User: My target is a CdiI immunity protein domain-containing protein from Gammaproteobacteria, and my binder is an 89-residue minibinder.

Target sequence: MGLEDEYVGDADWQTFVRLYEEDYLDDNARTLAKAMDDNLDMAVVLYGKRGLKEGLWWLEQVVPALGNKRPGDCLKNPKLIRRLRMALMSMP

Starting design: SLEEVRAKGKEKFEELISLVAEGKEKEAKELLSEVLKNPGLGFFVELNLREYRSEVRKAGDSEALEVVEKAMRIFKEEAEEFWREKLGQ

Computed backbone of the complex, before any changes:
Amino acid sequence: MGLEDEYVGDADWQTFVRLYEEDYLDDNARTLAKAMDDNLDMAVVLYGKRGLKEGLWWLEQVVPALGNKRPGDCLKNPKLIRRLRMALMSMP
Amino acid sequence: SLEEVRAKGKEKFEELISLVAEGKEKEAKELLSEVLKNPGLGFFVELNLREYRSEVRKAGDSEALEVVEKAMRIFKEEAEEFWREKLGQ
Repeated sequence: MGLEDEYVGDADWQTFVRLYEEDYLDDNARTLAKAMDDNLDMAVVLYGKRGLKEGLWWLEQVVPALGNKRPGDCLKNPKLIRRLRMALMSMP
Repeated sequence: SLEEVRAKGKEKFEELISLVAEGKEKEAKELLSEVLKNPGLGFFVELNLREYRSEVRKAGDSEALEVVEKAMRIFKEEAEEFWREKLGQ
């Protein structure tokens, strides 16, 4: 049972992203997006929660909440993208 | 259902704001320890906090801003403790 089963849906995800964009849509978020297969929505959230340096570090970690996958390895599969979005939404 | 979790999230957000406005931080932390057990519920509480902060910033309501920023700080602290090992922190 993974976090994707808790996914709140695209509409609430986009509302969440827009709120993060108010404070965090800048060149650092765009730099992080390049490391996330150009997924700027997830990048702006990760940037807002961790900053650029720790965000880049986190992308390479094996994350228990993702089913022991690296976040960077979640970018090609819609189910894993939903799991990653939930992890980002849960992240403090 | 998703609609039920969204509605409950709004209720918990309202309780959190009230507790923080009244200076009841212990009760706020207790509320959040239960909220965080459900990732969807935690998400909707954060969503409401951020929507409310955006609204009070636009309104220039400095007293409400102080309350919501304190609530967000408490939320972040509890979520960090809850998620520390699961998110690789």

How does this design sit on the target?

Expert: The structures and binding effects here are all computed, not measured. Binder helix 3 lays F43, F44 and L47 across a target patch that includes V8, F16 and M89, while its polar side chains reach target Y20, E22, D23 and K49. Helix 4 lies against target A65 and the stretch from A87 to P92, and helix 1 touches target V8 and D12.

User: The binder's terminal Q89 rests against target R50. What does Q89P do?

Expert: It is predicted to strengthen binding, and this variant becomes the working design. Proline contacts target W57, and the backbones of binder G88 and P89 hydrogen-bond to target R50. The rigid ring may help settle the tail.

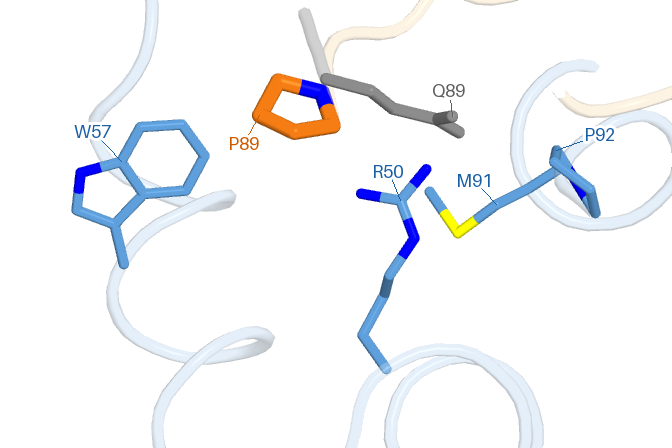
Q89P, with the old side chain in gray, the new in orange, and target R50, W57, M91 and P92 in blue. Only one of the repeated predictions is pictured each time, with dashes for its possible hydrogen bonds; a bond that most other predictions lack is treated as absent in the text.

User: The binder's own R50 touches target L19 and Y20, hydrogen-bonding to the latter. What about R50Q?

Expert: Predicted binding is about the same, so arginine stays. Glutamine keeps only the L19 contact, suggesting that arginine's bond to Y20 is dispensable.

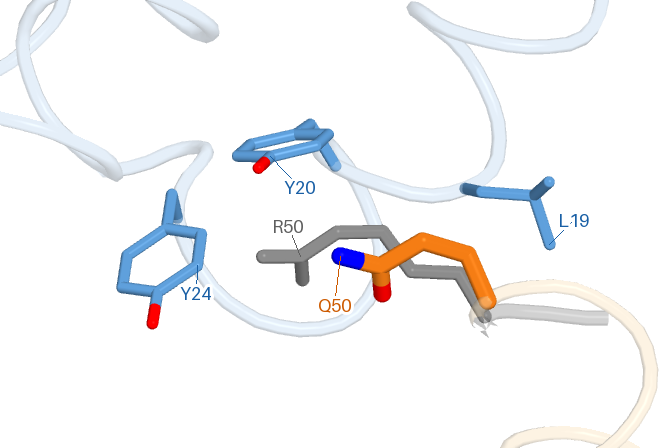
R50Q beside target L19, Y20 and Y24.

User: Binder G40 only grazes target V8 and M86. How does G40Q fare?

Expert: This mutation is predicted to strengthen binding greatly and joins the working design. Glutamine fits against target E6 and V8 and hydrogen-bonds to the E6 backbone. It probably fills space that glycine leaves empty while satisfying a backbone polar group.

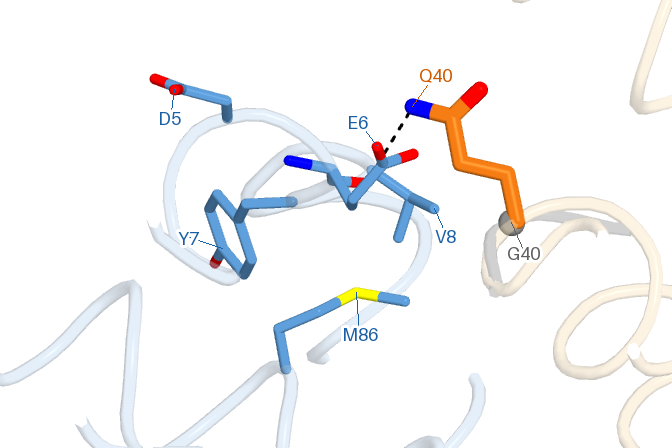
G40Q among target E6, Y7, V8 and M86.

User: Binder K86 and G88 make backbone hydrogen bonds to target A65 and R50, respectively. What happens with K86M/G88E?

Expert: The pair is predicted to weaken binding and is dropped. Methionine keeps the backbone bond and touches target P64 and A65, while glutamate forms a salt bridge with target R50. Binder P89 loses its bond to that arginine, so the tail may be displaced, though neither mutation can be singled out.

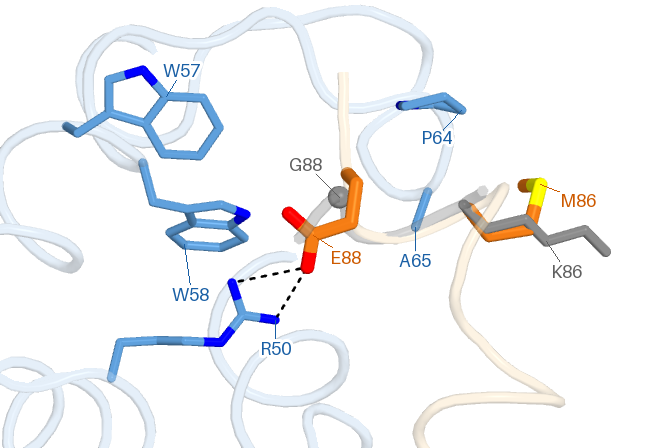
K86M/G88E with target R50, W57, W58, P64 and A65.

User: And R50F/K86V, changing the arginine on target L19 and Y20 and the lysine bonded to target A65?

Expert: Binding is predicted to weaken sharply, so neither is kept. Phenylalanine still touches L19 and Y20, and valine retains the backbone bond, but Y20 loses its hydrogen bonds to both binder 50 and E46. Since R50Q is tolerated, the additional E46 loss may matter, although valine could also contribute.

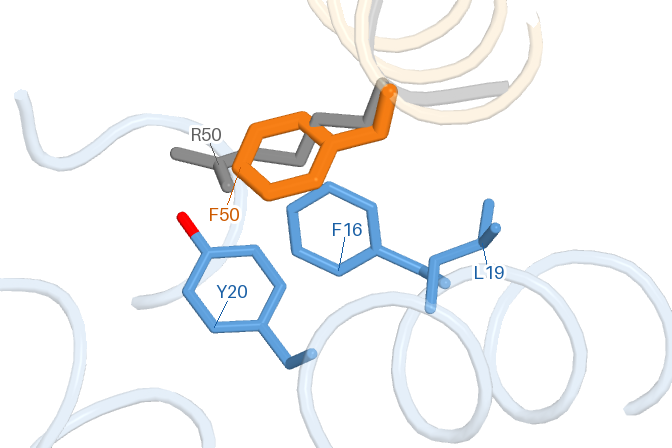
R50F near target F16, L19 and Y20.

User: Binder E80 touches target P92. What if it changes along with that same lysine, in E80Q/K86H?

Expert: The prediction hardly moves, and the working design stands. Glutamine still meets P92, while histidine merely brushes target P64. The backbone bond to A65 disappears, perhaps offset by wider contacts from binder W83.

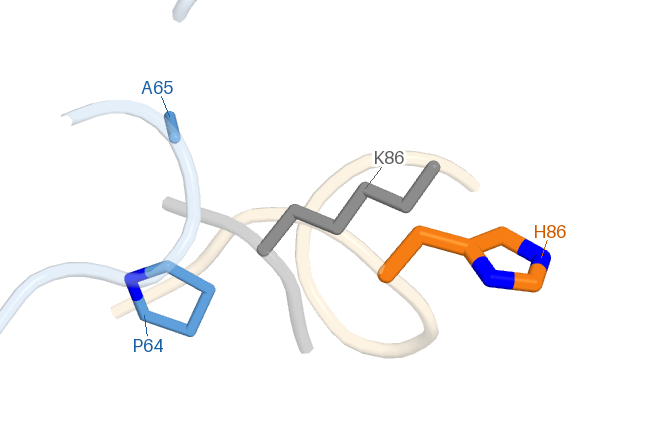
K86H beside target P64 and A65.

User: Binder E46 touches target F16, hydrogen-bonds to Y20 and pairs with K49. What does E46F do?

Expert: It is predicted to weaken binding, so glutamate remains. Phenylalanine keeps the F16 contact but cannot replace either polar interaction, and binder R50 also loses its bond to Y20. This site appears to favor a carboxylate despite its aromatic neighbors.

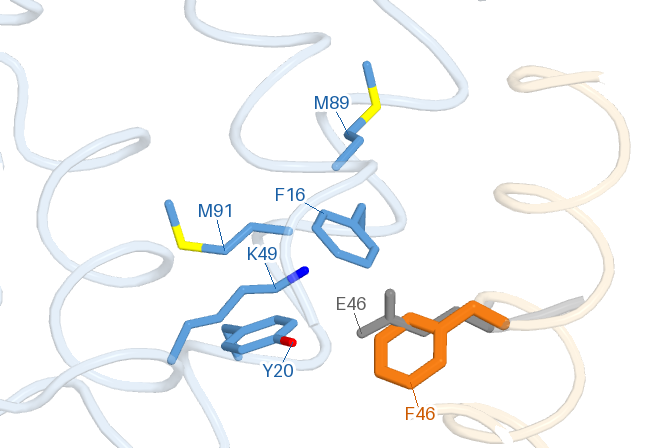
E46F with target F16, Y20 and K49.

User: Binder F43 sits against target V8, D12, F16 and M89, and binder L47 against T15 and F16. How about F43R/L47M?

Expert: Together they are predicted to weaken binding and are set aside. Arginine leaves V8, D12 and F16, gaining a salt bridge with target E6 and a hydrogen bond to S90. Methionine keeps leucine's partners and adds D12. Losing aromatic cover on a largely hydrophobic patch is a plausible cause, but the two effects are not separated.

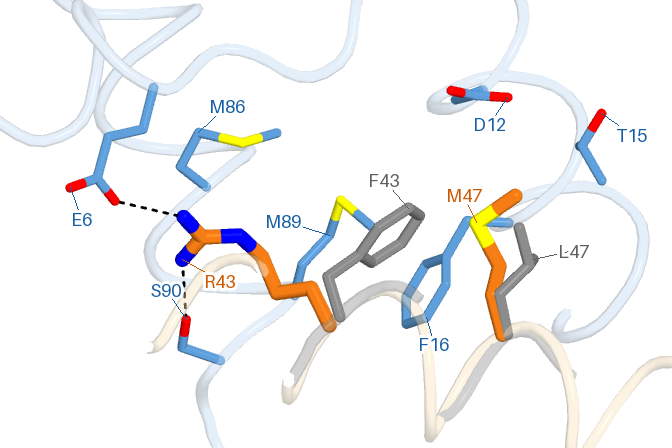
F43R/L47M among target E6, D12, T15, F16, M89 and S90.

User: Binder E85 scarcely reaches target P64. What about E85V?

Expert: No real change in binding is predicted, and E85 stays. Valine also just skims P64, so this position probably contributes little.

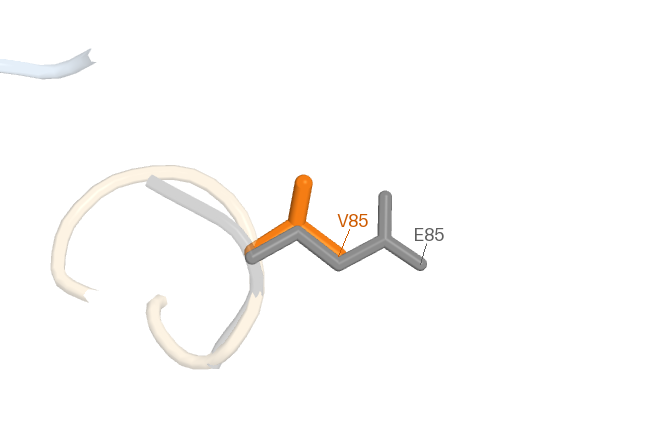
E85V, with no target residue close enough to be drawn.

User: What does F43W/R50V do, replacing the phenylalanine on the target's F16 patch and the arginine on its L19 and Y20?

Expert: This variant is predicted to weaken binding and is not adopted. Both new side chains keep the old neighbors, but valine cannot hydrogen-bond to Y20, and binder E46 loses its bond there too. That echoes R50F/K86V, although tryptophan's bulk could also be responsible.

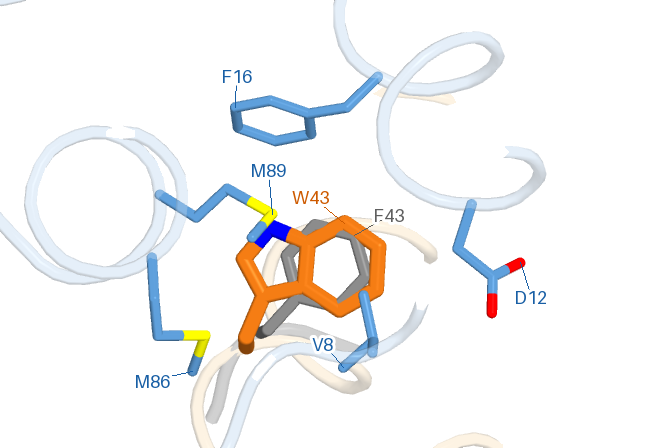
F43W against target V8, D12, F16 and M89.

User: Binder S54 hydrogen-bonds to target E22. What about S54Q?

Expert: Predicted binding holds level, so serine is retained. Glutamine preserves the bond and lies more fully against E22, apparently adding little.

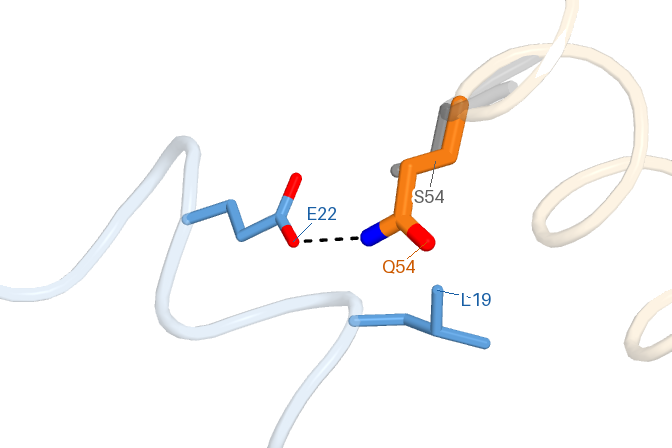
S54Q near target L19 and E22.

User: Binder Q40 touches target E6 and V8 and bonds to the E6 backbone. How does Q40Y compare?

Expert: Tyrosine is predicted to weaken binding, leaving glutamine in place. The ring contacts target M86 instead, and the bond to E6 is gone. Glutamine's advantage over glycine therefore seems to depend on shape and hydrogen bonding more than on bulk.

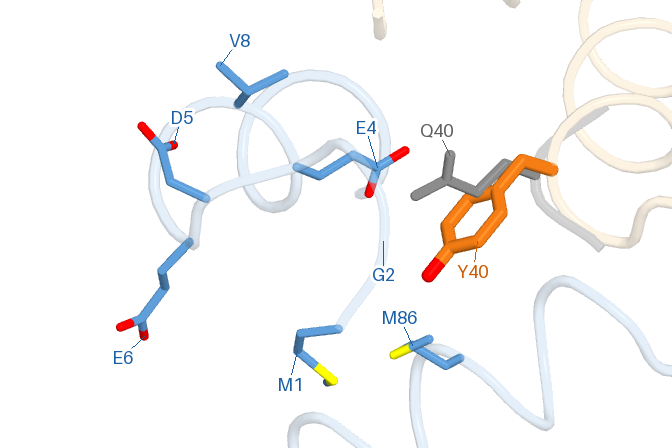
Q40Y with target E6, V8 and M86.

User: Binder E51 leans on target L19. And E51I?

Expert: It leaves predicted binding essentially unchanged and is not carried forward. Isoleucine meets the same leucine, with no evident reward for being more hydrophobic.

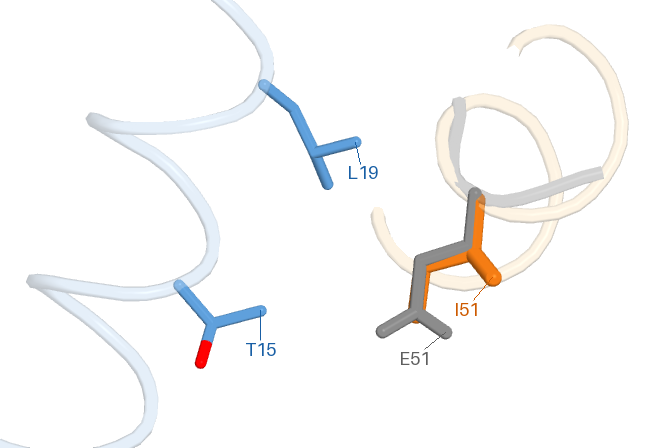
E51I beside target T15 and L19.

User: Binder R53 pairs with target D23. Binder L87 touches target A65, A87, S90 and M91, and its backbone bonds to W58. What happens with R53H/L87M?

Expert: Binding is predicted to stay much as it is, so the working design does too. Histidine has no lasting target contact, while methionine touches target L3 and A65 and makes a backbone bond with A65. New salt bridges from binder R57 and K58 to target E22 may compensate for the lost one.

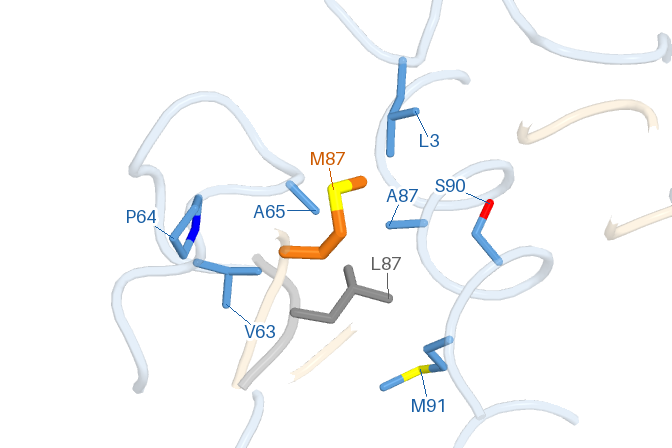
L87M among target L3, A65, A87, S90 and M91.

User: Binder L2 contacts target V8. What does L2P do?

Expert: The predicted effect is negligible, and leucine stays. Proline gives up the V8 contact, which suggests that this contact is peripheral.

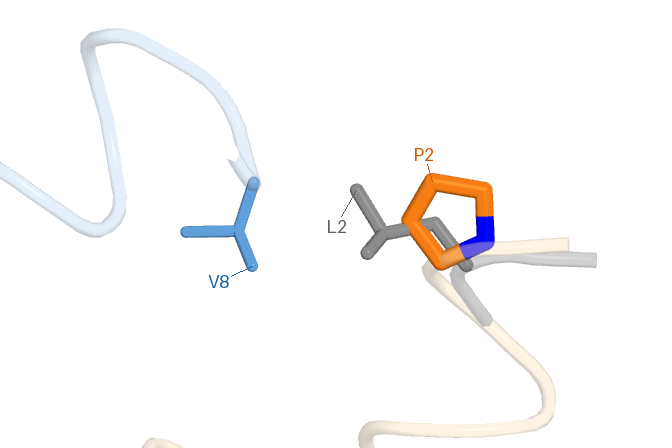
L2P near target V8.

User: Binder A79 touches target P92, while binder R84 has no stable partner on the target. How does A79L/R84N fare?

Expert: It is predicted to strengthen binding, and both mutations enter the working design. Leucine spans target S90, M91 and P92, and binder W83 gains contacts with target A65, A87 and M91, although binder K86 and L87 lose their backbone bonds to A65 and W58. N84 makes no steady target contact. Fuller hydrophobic packing is a likely explanation, but neither mutation is assessed alone.

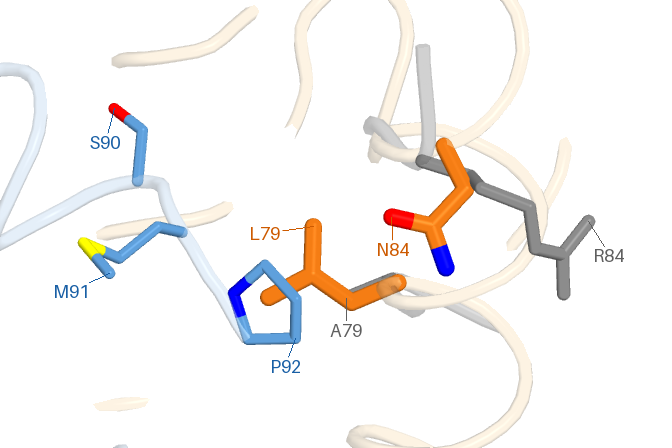
A79L/R84N with target S90, M91 and P92.

User: Binder R6 forms a salt bridge with target D12, and binder R50 still lies on L19 and Y20. What about R6K/R50P?

Expert: The combination is predicted to weaken binding, so both arginines remain. Lysine preserves the salt bridge, but proline hardly reaches L19, and binder E46 again loses its bond to Y20. Proline may distort helix 3, though a cost from R6K cannot be excluded.

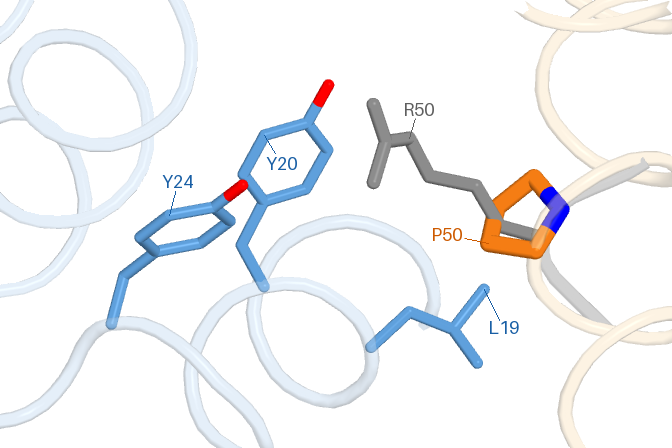
R50P beside target L19, Y20 and Y24.

User: Binder W83 covers target A65, A87, S90, M91 and P92. What does W83D do?

Expert: It is predicted to weaken binding severely, and tryptophan is kept. Aspartate reaches only P92, and binder L87 loses a backbone bond with target A65. A small, charged side chain probably leaves this mostly nonpolar surface uncovered and is costly to bury.

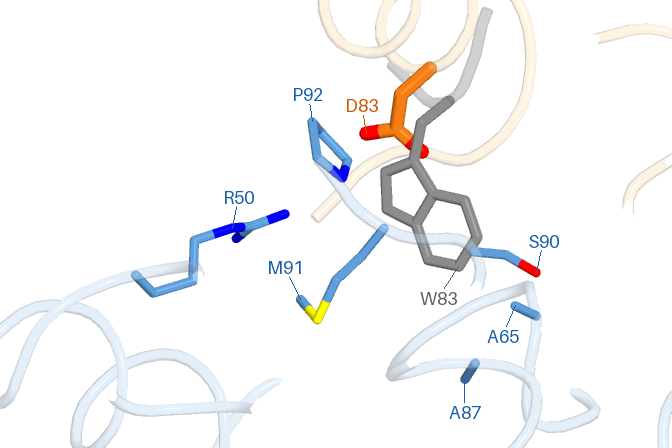
W83D among target A65, A87, S90, M91 and P92.

User: Which design comes out best overall?

Expert: The one carrying G40Q/A79L/R84N/Q89P, mutations that together are predicted to strengthen binding greatly over the start.

Final design: SLEEVRAKGKEKFEELISLVAEGKEKEAKELLSEVLKNPQLGFFVELNLREYRSEVRKAGDSEALEVVEKAMRIFKEELEEFWNEKLGP

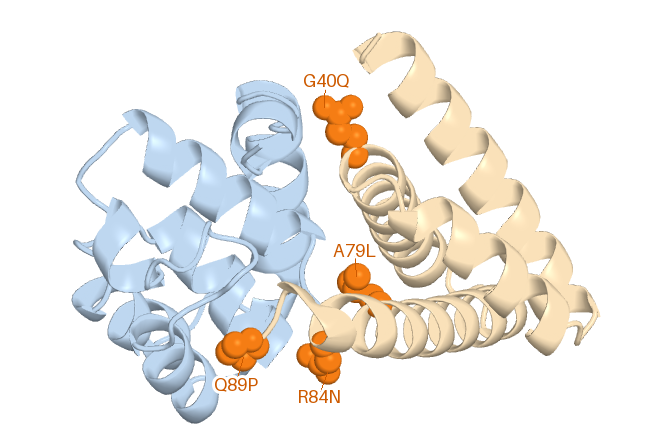
The final complex, with the target in pale blue, the binder in pale orange, and side chains that differ from the start as orange spheres.

User: What does this target want from a binder?

Expert: The predictions favor two hydrophobic anchors supported by well-placed polar groups. On binder helix 3, that means F43 and L47 over the patch around target F16, a glutamine at 40 reaching the target's E6 backbone, and a glutamate at 46 engaging target Y20 and K49. Binder position 50 suits a long polar residue, either arginine or glutamine.

On helix 4, they favor the broad ring of W83 against the target's C-terminal stretch, with leucine at 79 beside it, though that evidence comes paired with R84N. Proline suits binder position 89, which in the final design rests against target W57, W58 and Q61. Binder positions 2, 51, 54 and 85 appear tolerant of the mutations tried.

The predictions argue against aspartate at 83, tyrosine at 40 and phenylalanine at 46. Less certainly, because these come from double mutations, they also disfavor arginine or tryptophan at 43, hydrophobic residues at 86, and hydrophobic residues or proline at 50.